# Reading edits to a CpxR minibinder

The target is the response regulatory domain of the Escherichia coli transcriptional regulatory protein CpxR.

Target sequence: KILLVDDDRELTSLLKELLEMEGFNVIVAHDGEQALDLLDDSIDLLLLDVMMPKKNGIDTLKALRQTHQTPVIMLTARGSELDRVLGLELGADDYLPKPFNDRELVARIRAIL

Starting binder sequence: SRDPEARLEGVRHLISFYQQVKDALRRQGPRFTERALEDYYRRLLRRLERIRRRFAEVPDAIVEAFFRKGRYLFLKLREEVRRVAAQ

Folding the sequences together gives this model.
């Protein structure tokens, strides 16, 4: 079960479709607060966007790491090396810059699961 | 489903296309003139229409959501470009 956290409703709709066709169960949160509300032991992996309004992905990762060790792949902005380094230091398991290759995303998910 | 592989290919194409457009608008938006933005939007609409025709297995409602999002982004950015030009 994958929790996809990204405020882009069009991208999340497409990614949910793709990942479900690849055999994964996907639920979507559109901000960090919703993600923290939906996170529980049934979630096997988070896909966490860095660039979200209100509570960005780095702040969300900090918060969830206080209570959970669920695997996290960060979806970062192109050229955002500092956010990538901070995410890994804060406990992200992997990163994938946007725009990302959908086949690479699926491969990284399968590698962690 | 009639052809799940064809539908998957269409979804993959839309993911790639949408990300490229979003990245381009984010990086270049402040630098568009109004004419350049209109030209880009016309090219975007032609590409979306080609995707709709080529990938018929993708539900039309999904493709229409991208037409609506594209128009929303265009109008929002055009308003910004006009506001800056008026100052």
């Amino acid at each position: 079960k994958i929790l996809l956290v990204d405020d882009d409703r069009e991208l999340t709709s497409l990614l949910k479709e793709l990942l479900e066709m690849e055999g994964f169960n996907v639920i979507v949160a559109h901000d960090g607060e919703q993600a923290l509300d939906l996170l529980d032991d049934s979630i096997d992996l988070l896909l966490l966007d860095v660039m979200m309004p209100k509570k960005n992905g780095i702040d969300t990762l900090k918060a969830l790491r206080q209570t959970h060790q669920t695997p996290v792949i960060m979806l970062t902005a192109r050229g955002s090396e500092l956010d990538r380094v901070l995410g890994l230091e804060l406990g992200a398991d992997d990163y994938l810059p946007k725009p990302f290759n959908d086949r690479e995303l699926v491969a990284r998910i399968r590698a962690i699961l | 489903s009639r052809d799940p592989e064809a539908r998957l290919e269409g979804v993959r194409h839309l993911i790639s296309f949408y990300q490229q457009v979003k990245d381009a608008l984010r990086r270049q938006g402040p630098r568009f003139t109004e004419r350049a933005l209109e030209d880009y939007y016309r090219r975007l609409l032609r590409r979306l229409e080609r995707i709709r025709r080529r990938f018929a297995e993708v539900p039309d409602a999904i493709v229409e959501a991208f037409f609506r999002k594209g128009r929303y982004l265009f109008l929002k950015l055009r308003e910004e470009v006009r506001r800056v030009a008026a100052q």

All structures and binding effects here come from computation, not measurement.

## K22Y+I62W

Is K22Y+I62W bad news for binding?

Result: Yes, predicted binding suffers greatly, and the start remains the working design. K22, on the binder's first helix, originally forms a salt bridge with target D8 near target K98, while I62, on its third helix, grazes target L14. The variant cannot be placed reliably on the target. Lost charge or added bulk could be responsible, but neither edit is tested alone.

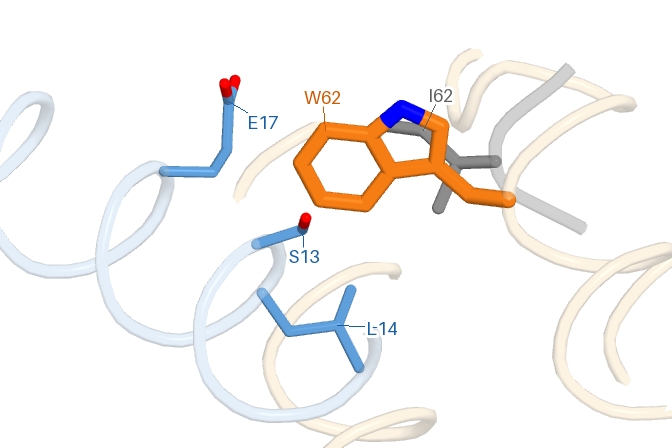
I62W near target S13, L14 and E17, with the old side chain gray, the new one orange and target residues blue. Here and below, any dashes link polar atoms that lie close in one sampled model; the description keeps to bonds found in a majority of the models.

## R12Y

Would one expect R12Y to bind less well than the working design?

Result: No, far better binding is expected, and the edit is carried forward. On the first helix, R12 forms salt bridges with target E22 and D102 and touches target L18, but lies near the positive target R103. Tyrosine simply rests against D102.

Binder V11, I15 and Q19 gain contacts with target M21, L15 and L11, respectively, while binder K22 loses its salt bridge and F66 its contacts. Relief of repulsion or a reseated helix may explain the gain in this setting.

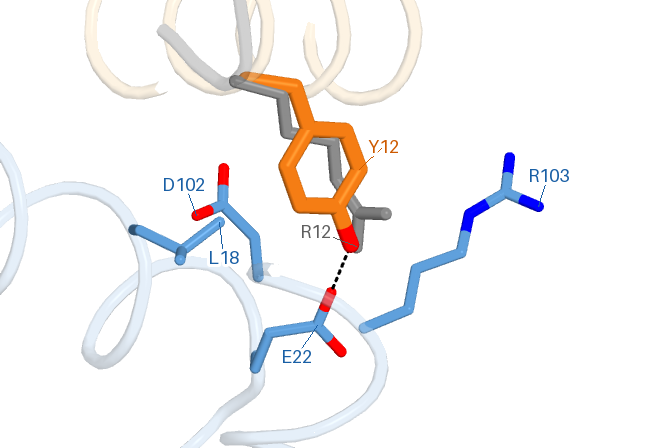
R12Y beside target L18, E22, D102 and R103.

## I15E+R26I

Which tag fits I15E+R26I: better, worse or tie?

Result: Worse, by a large predicted margin, so both edits are dropped. Binder I15 nestles against target L14, L15, L18 and D102, whereas binder R26 only brushes target A77 and R78. No dependable bound arrangement emerges for the variant. Burying a negative charge among leucines and beside an aspartate is a plausible cause, although R26I may contribute.

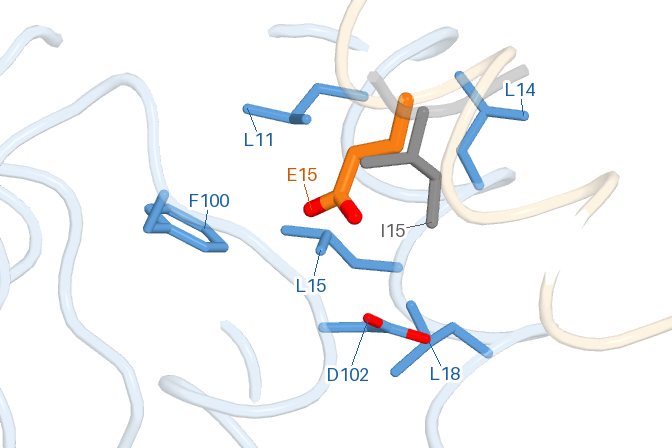
I15E among target L11, L14, L15, L18, F100 and D102.

## V11L

Does V11L spell trouble for binding?

Result: No, predicted binding rises slightly, and V11L joins the working design. This first-helix valine touches target E17, L18 and M21; leucine keeps E17 and L18 but loses M21. The longer aliphatic side chain may fit more snugly, though the contacts alone do not explain the gain.

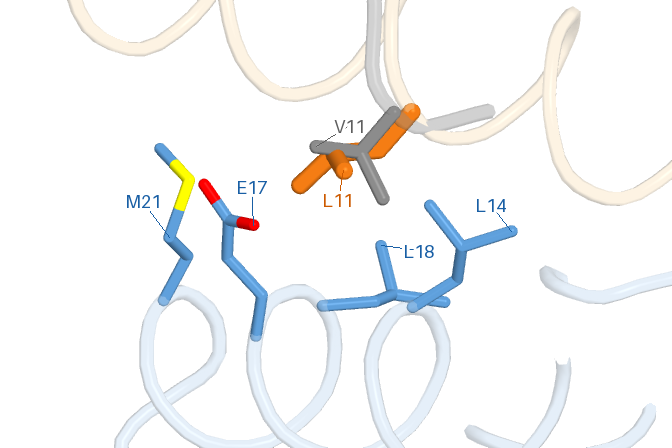
V11L facing target L14, E17, L18 and M21.

## Y12R+F66R

Would one anticipate weaker binding from Y12R+F66R?

Result: No, better binding is predicted, and both edits are kept. Binder Y12 touches only target D102; the restored arginine recovers salt bridges with target E22 and D102, along with its closeness to target R103. On the third helix, F66 has no stable contact, whereas R66 pairs with target E17. Target L14 also gains binder L11 and Y18 as neighbours and loses binder L14.

Since removing R12 helped earlier, the new bridge to E17 is an appealing explanation, but no variant tests F66R alone.

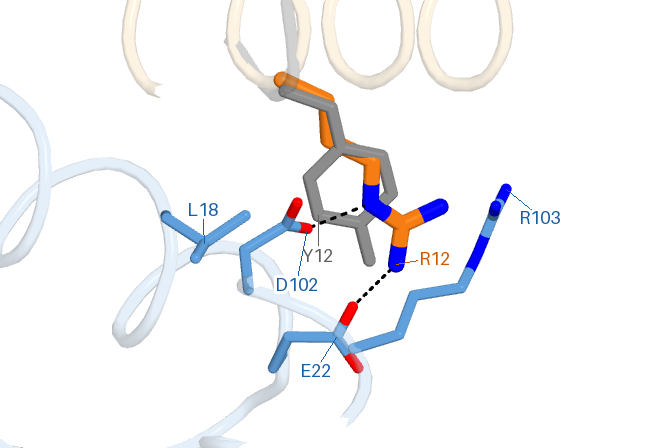
Y12R beside target L18, E22, D102 and R103.

## Q19L

Is Q19L better, worse or a tie?

Result: A predicted tie, so the working design keeps Q19. This first-helix glutamine lies against target L11, P99 and F100 and hydrogen-bonds to the F100 backbone. Leucine keeps those neighbours and adds target K98 but cannot make the bond, and binder K69 loses touch with target L14. Nonpolar contact may offset the missing bond.

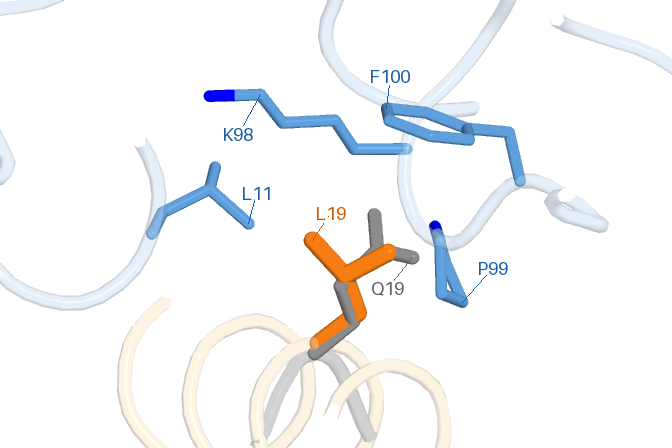
Q19L near target L11, K98, P99 and F100.

## K76I

Is K76I bad news at the interface?

Result: No, the prediction is neutral, and the edit is not kept. On the third helix, K76 only skims target E10, and isoleucine finds no lasting partner. Binder R26 gains contact with target A77. Position 76 seems too peripheral to matter much.

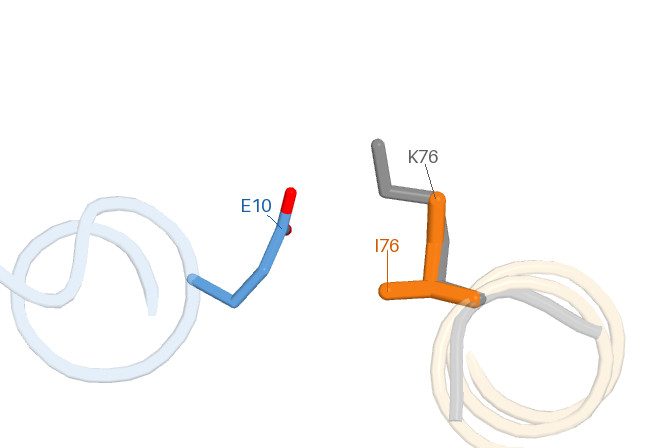
K76I near target E10.

## K69Q

Should K69Q be expected to weaken binding?

Result: No, comparable binding is expected, and K69 stays. The binder's lysine forms a salt bridge with target E10 and leans on target L14. Glutamine merely grazes target L14 and E17, while binder L14 regains contact with target L14. The bridge may be worth little, as is common for charges exposed to water, or the regained contact may compensate.

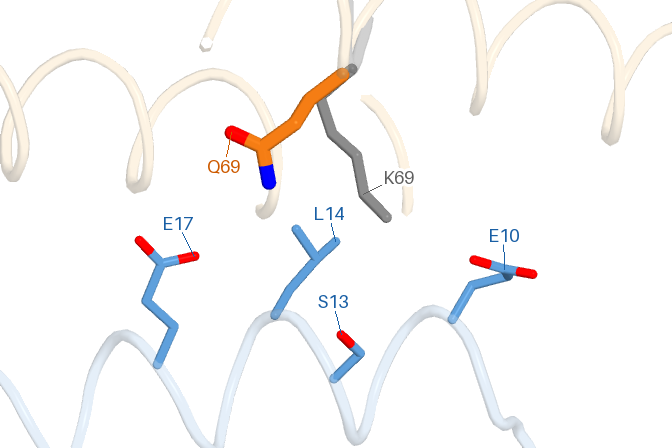
K69Q beside target E10, S13, L14 and E17.

## Q19M

How should Q19M be tagged: better, worse or tie?

Result: Tie, as modelled, leaving the working design unchanged. Methionine preserves glutamine's contacts with target L11, P99 and F100, without the backbone hydrogen bond. Binder K22 recovers its bridge to target D8, while binder K69 leaves target L14. As with leucine, filling this space appears to be enough.

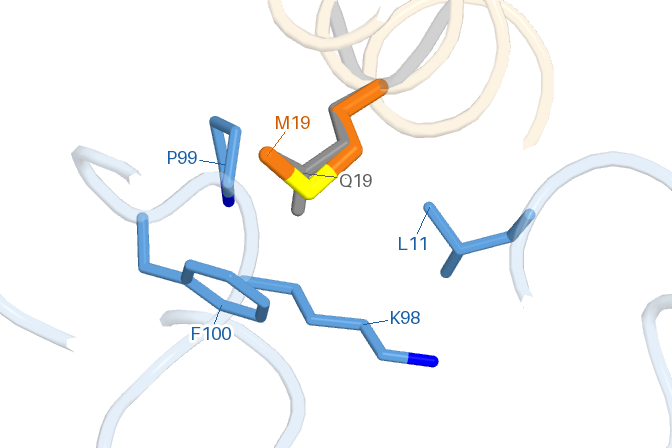
Q19M near target L11, K98, P99 and F100.

## Y72E

Does Y72E hurt binding?

Result: No, computed binding is about the same, and Y72 is retained. This third-helix tyrosine lies against target E10 and hydrogen-bonds to it; glutamate makes no persistent contact. Binder R26 gains a hydrogen bond to the target A77 backbone, and binder Y18 loses target L14. The bond to E10 appears dispensable here.

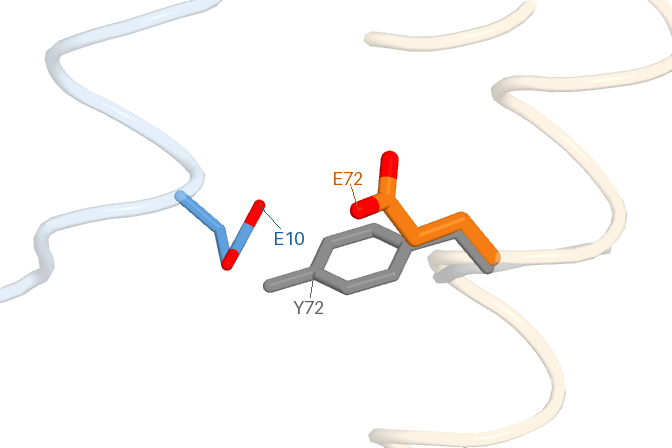
Y72E near target E10.

## R12N

Would one expect R12N to fall short of the working design?

Result: No, similar binding is expected, and R12 stays. Asparagine still touches target D102, giving up the salt bridges to target E22 and D102 but also escaping the like charge of target R103. Lost attraction and relieved repulsion may roughly cancel.

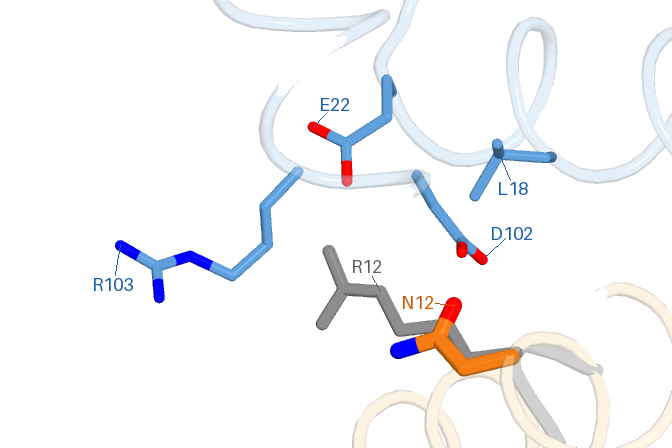
R12N beside target L18, E22, D102 and R103.

## Q19V

Better, worse or tie: where does Q19V land?

Result: Worse in predicted binding, so it is set aside. Valine touches only target P99, losing glutamine's contacts with target L11 and F100 and the backbone hydrogen bond. Binder K69 also leaves target L14. Leucine and methionine lose that bond and the K69 contact without penalty, so valine's short, beta-branched shape is the likelier problem.

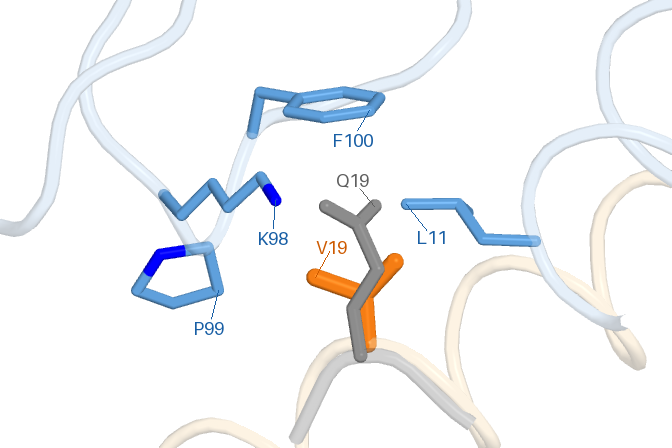
Q19V near target L11, K98, P99 and F100.

## L11Y

Is L11Y bad news for binding?

Result: Yes, modelled binding suffers, and the binder keeps L11. Leucine meets target L14, E17 and L18; tyrosine trades L18 for target M21. Binder R66 and K69 lose their bridges to target E17 and E10, although binder L8 gains target L18 and E22, and binder E9 pairs with target R103. The bulky ring may shift the binder into a less favorable position.

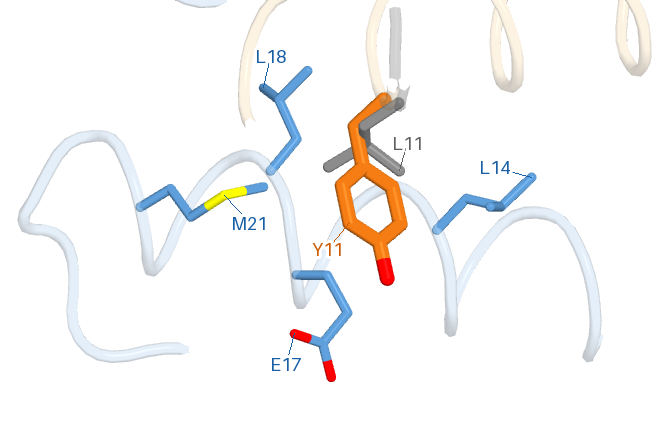
L11Y facing target L14, E17, L18 and M21.

## L8I

Would one anticipate a weaker hold from L8I?

Result: No, comparable binding is predicted, and L8 remains. Either side chain at this first-helix position touches target M21. Binder R12 loses its bridge to target E22, and target L14 exchanges binder Y18 for binder L14. The site seems to accept either aliphatic shape.

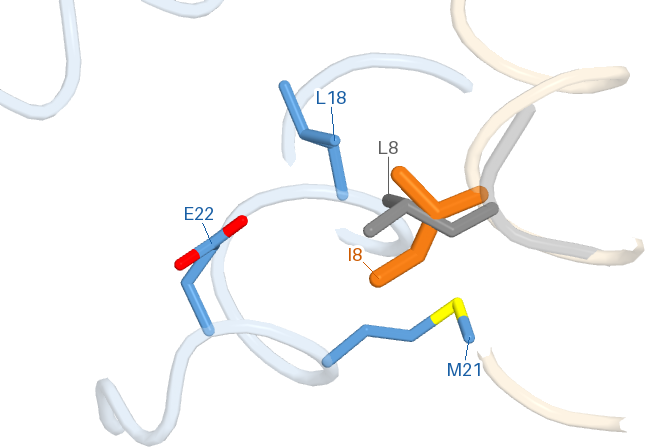
L8I near target L18, M21 and E22.

## R12K

Which label suits R12K: better, worse or tie?

Result: A computed tie, so the working design stands. Lysine keeps the bridge to target D102 and remains near the positive target R103, but loses arginine's bridge to target E22. Together with R12N and L8I, this suggests that the E22 pairing adds little.

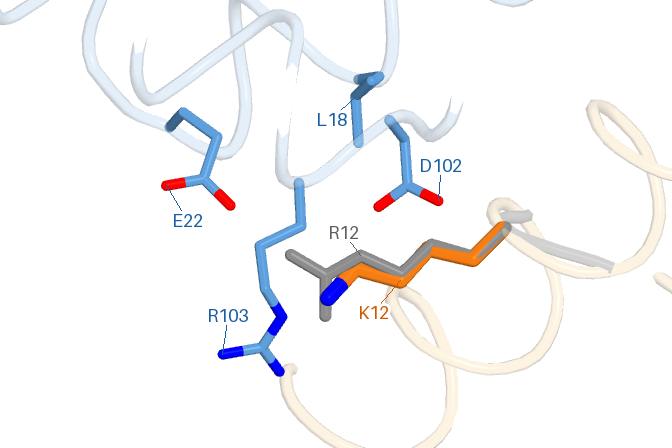
R12K beside target L18, E22, D102 and R103.

## The resulting design

The best design overall is the start with V11L+F66R, position 12 having returned to arginine. It is predicted to bind far better than the start, with a confidently modelled interface.

Final sequence: SRDPEARLEGLRHLISFYQQVKDALRRQGPRFTERALEDYYRRLLRRLERIRRRFAEVPDAIVEARFRKGRYLFLKLREEVRRVAAQ

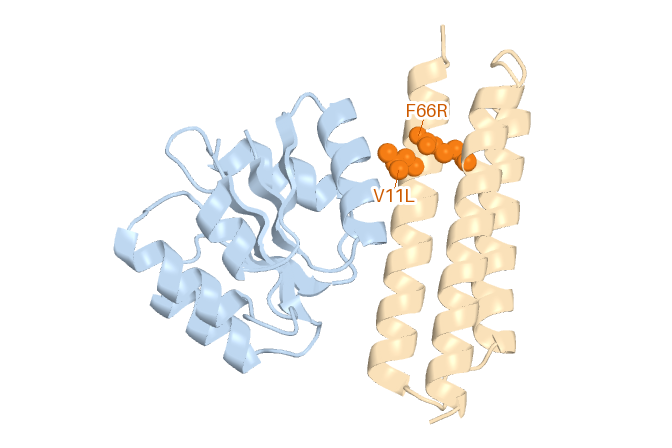
The final complex, with the target pale blue, the binder pale orange and the V11L and F66R side chains as orange spheres.

## What CpxR wants from a binder

The predictions favor a first helix that lays aliphatic side chains against target L14, L15, L18 and M21: leucine or isoleucine at binder position 8, leucine at 11 and isoleucine at 15. Binder position 19 does best with enough reach to meet target L11 and F100, which glutamine, leucine and methionine all provide. Binder Y18 hydrogen-bonds to target D8, though no variant tests it.

On the third helix, the favored design pairs R66 with target E17, while binder positions 69, 72 and 76 each tolerate losing contact with target E10. Binder position 12 faces mixed charges: tyrosine far outperforms arginine in the starting design, and arginine, lysine and asparagine are comparable once binder L11 and R66 are present.

The predictions argue against a bulky ring at binder position 11 and a short, branched side chain at 19. They also disfavor K22Y+I62W and I15E+R26I, the latter suggesting that charge is best kept out of the target's leucine patch.